Designing a nanobody against a bacterial SAM-dependent methyltransferase

How does a binder grip a surface where aliphatic side chains lie among charged groups and exposed backbone? This site on a bacterial SAM-dependent methyltransferase poses that problem: covering nonpolar carbon is generally favorable, but polar groups that lose their water need new partners. All structures and binding effects described here are computed, and none has been measured.

Target sequence: MQDTNAWYRENANQFIASTYALNMEALYAQFLPLLPVGGLILDYGCGSGRDSLAFAKAGYEVLAIDPCPEFIAYLENQADQNQIKNLEVRLGSLEEVSEKERFDGVWACASLLHLPKHALTQTLIGLAQHLIKGGVLYASFKKGTFEGGRNGRYFTDMEPGKLENLIHTIQDFELKKIWLTEDIRPERVESWVNLLAIKQST

Starting nanobody: EVQLQESGGGLVQAGGSLRLSCAASGSLSRYFRGGWYRQAPGKQREVVAVIFGDRITNYVDSVKGRFTISRDNAKNTVYLQMNSLKPEDTAVYYCNVRRRFGSGGEEWGKGTLVTVSS

Co-folded model of the target and the binder:
């Protein structure tokens, strides 16, 4: 078990509160229009489920998956309280997604950044196998050049050029867009590298 | 496996309304997703509206605010209320029901023609 998973289990309530404060509408506007109406979305590393709930309420079918049991329990309760039936929640990682389950979109918001660089490529290939032809991947990373532990979690920071090169090595993906966004906080500005890629024919 | 039959199509003037019905031969309780699709001459079939359960809906942008999908499980019927019809809405409309992803099972109706004249 990576230290990152333990951190999320120990800090789940605080993390849930902080993620629901963020306005994601601009990012959703880059992703959702690329999907068919009522399409299937995999929320990979869903965390608190903020995005999963938003997608389900917007009329998409969502599978949300995260290795943190506390997040899964929270999201299940939220879905029940809101009577959301187009959201399925699973504990685990990509191995819990069936070979037959294919998606119109994969949403990997701030979830792949906990993987070592060598594992990142393997995970992206795996996610591509769960996309239909023409399906869309969204992913985000913290901007930077650091890889390693910080504040109890493991991070692989990313630069736009490095991410572009990585995606070009994966035959299943065609790069659509890489762009930066900023998260301005009282004590610092955090920059994010955002990726959209399209699944090519397989 | 249910069989679906659409009704309520026909000829209508622009600005008019139609209500499409999709009656199932049996229970729709296992078909979580209902939908309406349309195919205009020479074009590919496209999604118009979807409903999950009886409450959560989504629509293609060109029909938002004009069309309403609904579902009556007691009558095993999916509906499409079409208001403010435009000539561009002319198509064969197909009803579709589907089980949850990963469980298979998708059924289509045979279609009903809607013609909107100007």
């Amino acid at each position: 078990m990576q230290d990152t998973n333990a951190w999320y289990r120990e800090n789940a309530n605080q993390f849930i509160a902080s993620t629901y404060a963020l306005n994601m509408e601009a990012l959703y506007a880059q992703f959702l229009p690329l999907l068919p109406v009522g399409g299937l979305i995999l929320d990979y590393g869903c965390g608190s489920g903020r995005d999963s709930l938003a997608f389900a309420k917007a009329g998409y079918e969502v599978l949300a998956i995260d290795p943190c049991p506390e997040f899964i329990a929270y999201l299940e309760n939220q879905a029940d309280q809101n009577q959301i039936k187009n959201l399925e929640v699973r504990l685990g990682s990509l191995e819990e997604v069936s070979e037959k389950e294919r998606f119109d979109g994969v949403w990997a918001c701030a979830s792949l950044l906990h993987l070592p660089k060598h594992a990142l490529t393997q995970t992206l290939i795996g996610l591509a196998q769960h996309l239909i032809k023409g399906g869309v991947l969204y992913a985000s990373f913290k901007k930077g050049t650091f890889e390693g532990g910080r504040n109890g979690r493991y991070f692989t920071d990313m630069e736009p050029g490095k991410l572009e090169n990585l995606i070009h090595t994966i035959q299943d993906f065609e790069l659509k867009k890489i762009w930066l966004t900023e998260d301005i906080r009282p004590e610092r500005v955090e920059s994010w590298v955002n990726l959209l890629a399209i699944k090519q024919s397989t | 496996e249910v069989q679906l039959q659409e009704s309520g199509g026909g000829l209508v003037q622009a600005g008019g309304s139609l209500r499409l019905s999709c009656a199932a031969s049996g229970s729709l309780s296992r078909y979580f997703r209902g939908g309406w699709y349309r195919q205009a001459p020479g074009k590919q079939r496209e999604v118009v509206a979807v409903i999950f359960g009886d409450r959560i809906t989504n629509y293609v942008d060109s029909v938002k605010g004009r069309f309403t999908i609904s579902r009556d499980n007691a009558k095993n019927t999916v509906y499409l209320q079409m208001n403010s019809l435009k000539p561009e809405d002319t198509a064969v409309y197909y009803c579709n029901v589907r089980r949850r992803f990963g469980s298979g099972g998708e059924e289509w109706g045979k279609g009903t023609l809607v013609t909107v004249s100007s």

Residues are numbered sequentially along each chain, without an antibody numbering scheme. The site includes the target's strand residues L40, E61, L63 and E88, and loops bearing V37, G38, G59, K85 and N86. Each design adds mutations to the template, the best nanobody so far, and is compared with it. Mutations always belong to the nanobody.

Design 1 introduces F32V/Y59I/F101L. In CDR1, F32 rests on target K85 and N86, and in CDR2, Y59 grazes target V37. In CDR3, F101 covers target L40, E61, V62 and L63, and its backbone hydrogen-bonds to E61. The design ranks far lower, and no reliable complex emerges. Shrinking both phenylalanines may remove too much packing surface.

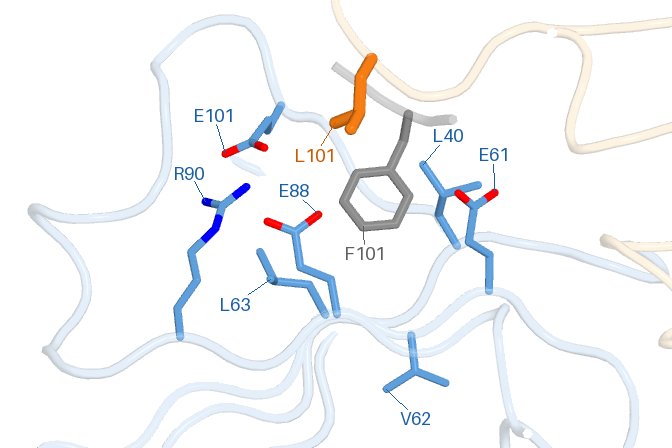
F101L is overlaid on the template's pose near target L40, E61 and L63, with the old side chain gray, the new one orange and target residues blue. The close-ups each come from a single predicted structure, whose polar contacts are dashed; the description keeps to bonds found in a majority of the models.

Design 2 carries R30N/R55E/F101Y. R30 has no lasting contact, R55 brushes target N82 and Q83, and F101 lies across the target's strands. The predicted effect is negative. N30 stays free, and E55 skims target K85. Y101 keeps its contacts with target E61 and hydrogen-bonds to the E88 backbone, but leaves L40, V62 and L63. The new bond may not repay the lost nonpolar packing.

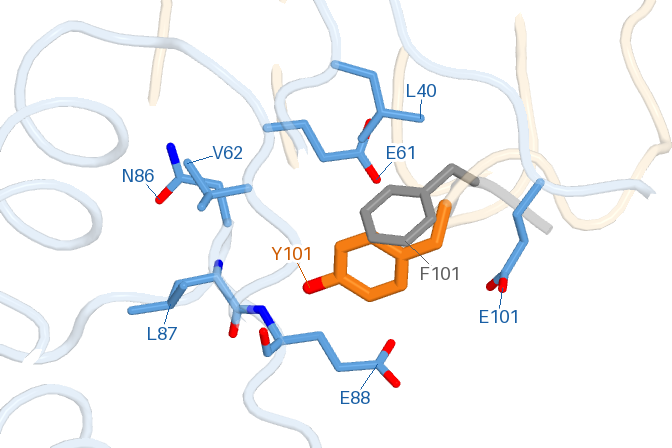
F101Y is shown with target L40, E61 and E88.

Design 3 makes R55G/T57A in CDR2. R55 lightly touches target N82 and Q83, as T57 does A58 and G59. The predicted effect is strongly negative, and the nanobody cannot be placed with confidence. Such faint contacts do not explain the result, though glycine might loosen the loop.

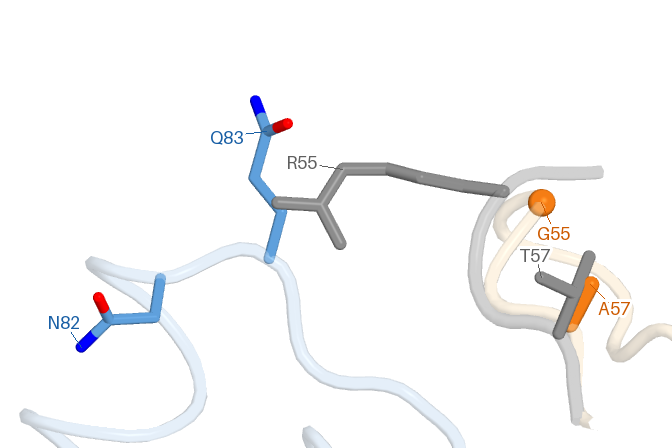
R55G/T57A is overlaid on the template's pose beside target N82 and Q83.

Design 4 combines R33K/F52L/F101P. R33 skims target V37, G38 and E61, F52 spreads over target G38, G59, Y60, E61 and N86, and F101 covers the strands. This design ranks lower. K33 hydrogen-bonds to the target's G38 backbone, but L52 retains only E61 and N86, and P101 only L40 and E61. Nanobody N58 also releases target G59. These losses probably outweigh new packing by nanobody F32 and V50.

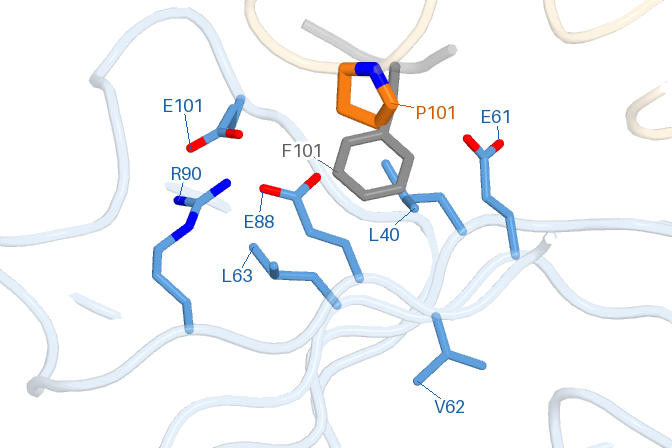
F101P appears among target L40, E61, V62 and L63.

Design 5 tests R55E/R98Y/F101R. R55 is peripheral, whereas R98 forms a salt bridge with target E61, which F101 also contacts. It ranks below the template. E55 makes no steady contact, and Y98 hardly reaches E61. R101 takes over the salt bridge and packs against target L40, while nanobody R100 loses its hydrogen bond to the target's K85 backbone. Moving the charge seems not to compensate for the reduced strand coverage.

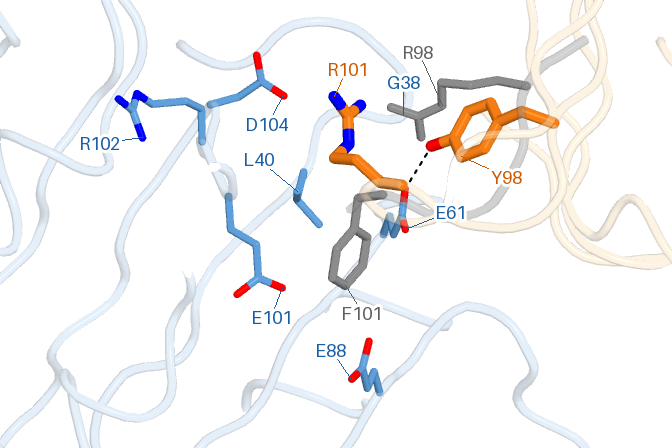
R98Y/F101R is drawn with target L40, E61 and E88.

Design 6 applies F32H/F52L, replacing the ring on target K85 and N86 and the ring that stretches from target G38 to N86. The result ranks far lower and has no dependable pose. Both designs containing F52L fall behind, which suggests that the broad aromatic face matters, although neither isolates it.

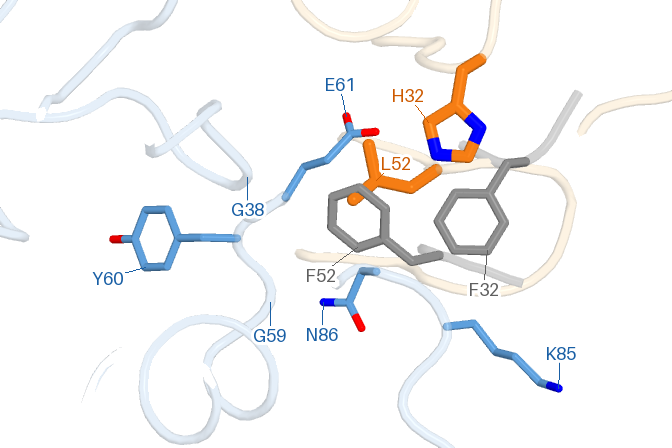
F32H/F52L is shown against target G38, G59, Y60, E61, K85 and N86.

Design 7 brings in G34V/F101Y/G102S. G34 has no steady contact, F101 sits on the strands, and G102 just reaches the target's E101. The predicted effect is large and negative, with no trustworthy placement. Y101 allows a pose in design 2, so the glycine replacements may contribute, perhaps by crowding or straining the loops.

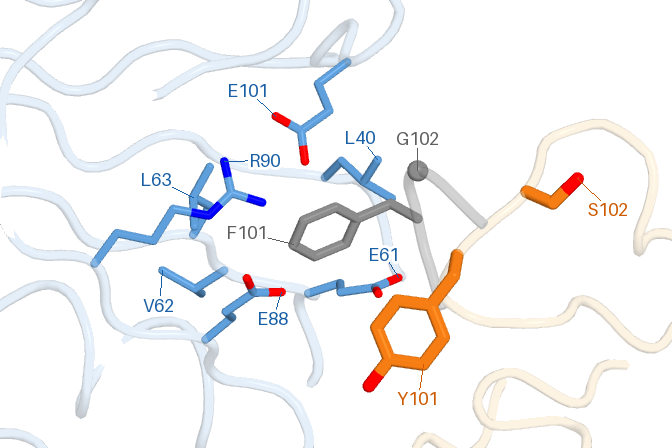
F101Y/G102S is overlaid on the template's pose near target L40, L63 and E101.

Design 8 introduces F32P/R100G/F101P. F32 lies against target K85 and N86, R100 bonds to the K85 backbone, and F101 spans target L40, E61, V62 and L63. The design ranks higher and becomes the template. The mutated residues themselves touch less: P32 grazes K85, G100 grazes E61, and P101 rests on L40. Elsewhere, nanobody R33 gains a salt bridge to target E61 and a hydrogen bond to the G38 backbone. Nanobody R55 bonds to the target's N82 backbone, while I56 leaves target N86. Proline and glycine alter backbone preferences, so together the mutations may reshape the loops to allow these polar contacts.

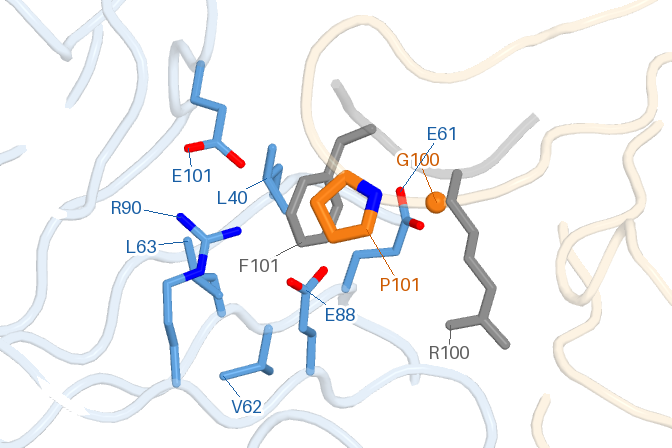
R100G/F101P is shown with target L40, E61 and L63.

Design 9 adds P32N/G102L. P32 only skims target K85, and G102 only skims target E101. The predicted effect is positive, and both mutations carry forward. N32 now packs against K85, while L102 reaches target L40, L63 and E101. Leucine plausibly covers nonpolar surface that glycine leaves open, though either mutation could supply the gain.

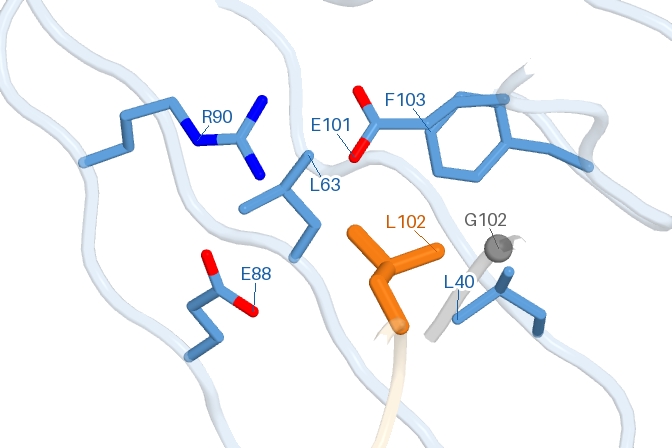
G102L is drawn with target L40, L63 and E101.

Design 10 makes R98K/P101V/G104T. In this template, R98 pairs with target E61, P101 has shifted onto target E61 and N86, and G104 has no lasting contact. Ranking higher, this design takes over as the template. K98 preserves the salt bridge, T104 stays free, and V101 extends the packing to target L87 and E88, although L102 gives up target L40. Compact, branched valine may suit this strand surface, but its contribution is not isolated.

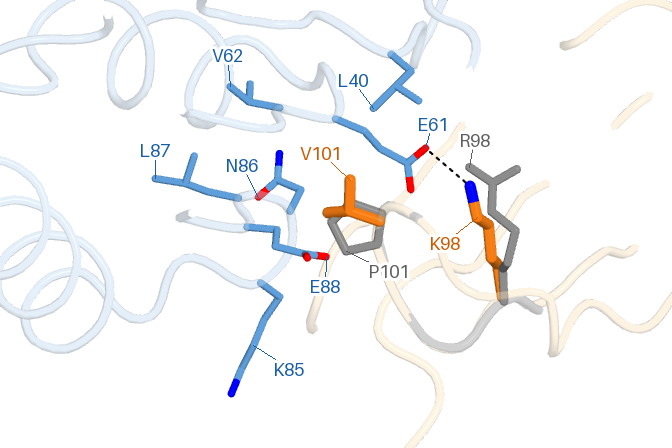
R98K/P101V appears beside target E61, N86, L87 and E88.

Design 11 tries V101I/L102F. V101 contacts target E61, N86, L87 and E88, and L102 contacts target L63 and E101. The predicted effect is about neutral, so the template stays. Both new side chains keep those partners and add target L40, and F102 also reaches target F103. Larger nonpolar groups appear tolerated here, yet extra contact brings no clear benefit.

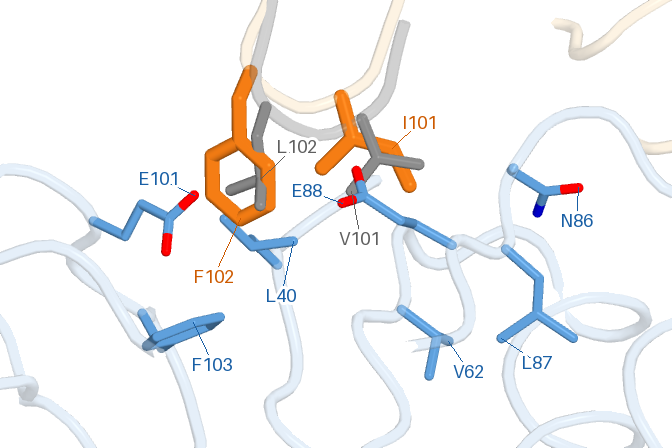
V101I/L102F is shown with target L40, E88, E101 and F103.

Design 12 carries Y59F/V101M. Y59 brushes target V37, and V101 sits between target E61 and the stretch from N86 to E88. The pair ranks lower. F59 remains marginal. M101 adds target L40 and V62, but neighboring L102 loses target L63. The longer, flexible methionine may gain its contacts at its neighbor's expense.

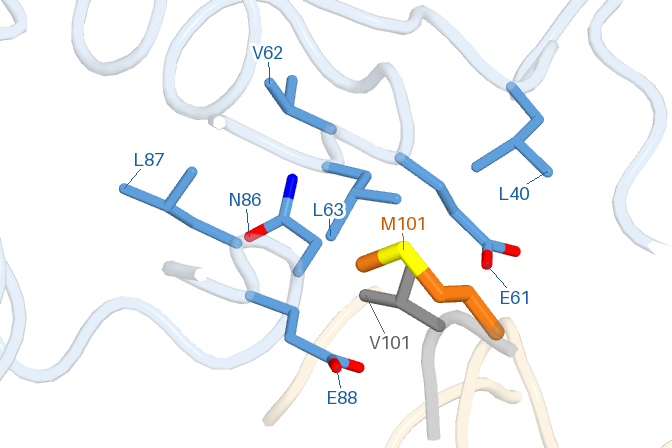
V101M is drawn among target L40, E61, V62 and L63.

Design 13 combines N32W/I56W/G100H. N32 leans on target K85, I56 now lies against K57 in a target helix, and G100 grazes target E61. Here the predicted effect is negative. W32 adds target N86, W56 stays on K57, and H100 finds no steady partner. Nanobody V50 and F52 gain packing, but N58 loses its hydrogen bond to the target's G59 backbone. The added bulk may nudge CDR2 out of position.

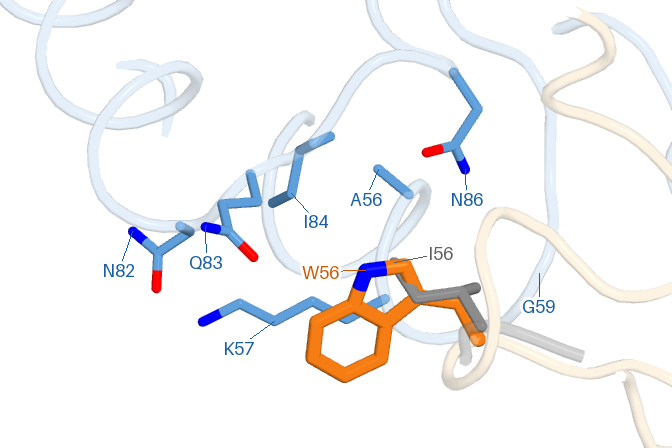
I56W is shown near target A56, K57 and G59.

Design 14 tests R33F/V50Y. R33 holds the target's E61 side chain and G38 backbone, while V50 lightly touches target V37, G38 and G59. It ranks far below the template, without a credible pose. Phenylalanine cannot replace arginine's charge or hydrogen bonding, and tyrosine may crowd the target's loops; either could account for the drop.

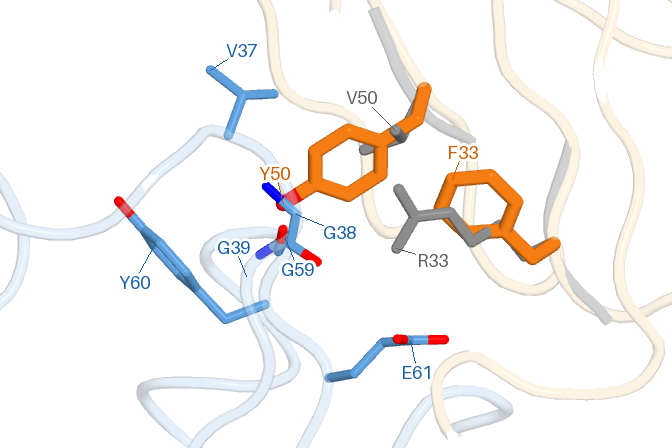
R33F/V50Y is overlaid on the template's pose near target V37, G38, G59 and E61.

Design 15 applies G100Y/V101H. G100 has only a glancing contact with target E61, and V101 packs against target E61, N86, L87 and E88. A strongly negative effect is predicted. Y100 has no stable partner, and H101 keeps only E61. Nanobody N32 trades packing on target K85 for a bond to its backbone, and F52 gains target Y60. Lost packing at position 101 and lost glycine flexibility are both plausible causes.

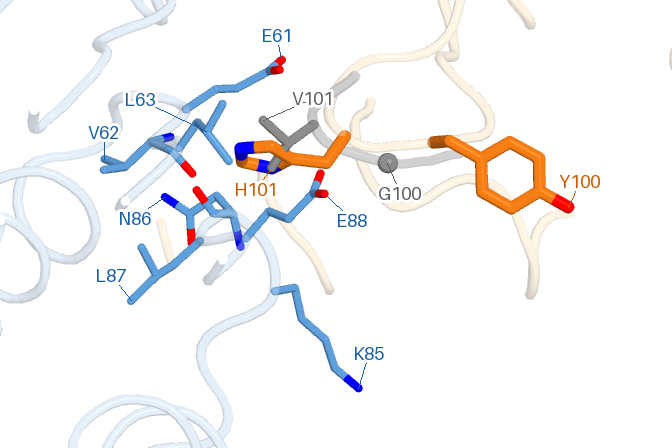
G100Y/V101H appears with target E61, N86, L87 and E88.

Design 16 introduces V50L/R55M/V101Q. V50 skims target V37, G38 and G59, R55 skims target Q83, and V101 lies on target E61 and N86 through E88. The design ranks lower. L50 settles on V37, and M55 has no steady contact. Q101 hydrogen-bonds to target E61 through its own backbone, and also to the backbones of target V62 and N86. However, nanobody R33 loses its bond to target G38, and K98 its salt bridge to E61. The new polar contacts seem to displace more useful ones.

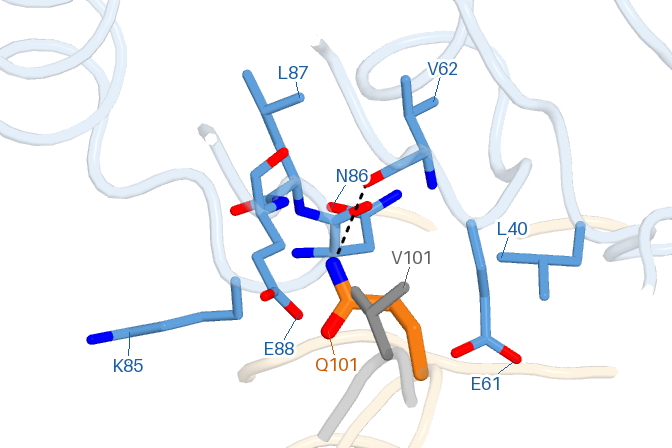
V101Q is drawn with target E61, V62 and N86.

The best nanobody overall is design 10, which carries F32N/R98K/R100G/F101V/G102L/G104T. It ranks far higher than the start, and its interface is predicted with confidence.

Final nanobody: EVQLQESGGGLVQAGGSLRLSCAASGSLSRYNRGGWYRQAPGKQREVVAVIFGDRITNYVDSVKGRFTISRDNAKNTVYLQMNSLKPEDTAVYYCNVKRGVLSTGEEWGKGTLVTVSS

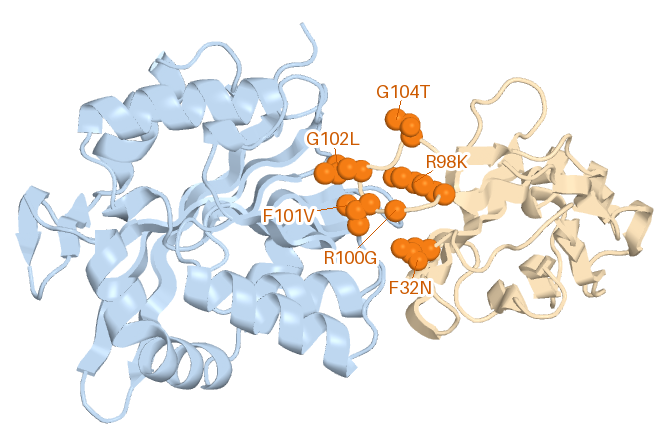
The whole final complex shows the target in pale blue and the nanobody in pale orange, with side chains that differ from the start as orange spheres.

The predictions favor a binder that meets target E61 with positive charges at positions 33 and 98, with R33 also bonding to the target's G38 backbone. In CDR2, they favor keeping aromatic F52 over target G59, E61 and N86, and the amide of N58 beside the target's A58 and G59 backbone. In CDR3, they favor glycine at 100, a branched aliphatic residue such as valine or isoleucine at 101, and a nonpolar side chain at 102 against target L63. Nanobody N32, V47 and I56 complete the interface on target K85, V37 and K57, respectively.

The predictions disfavor designs that remove the charge at 33 or the ring at 52, put rings at 100, or place polar or long, flexible side chains at 101. These preferences are inferred from mutations made in groups, but they suggest judging each new contact by what it costs the existing ones.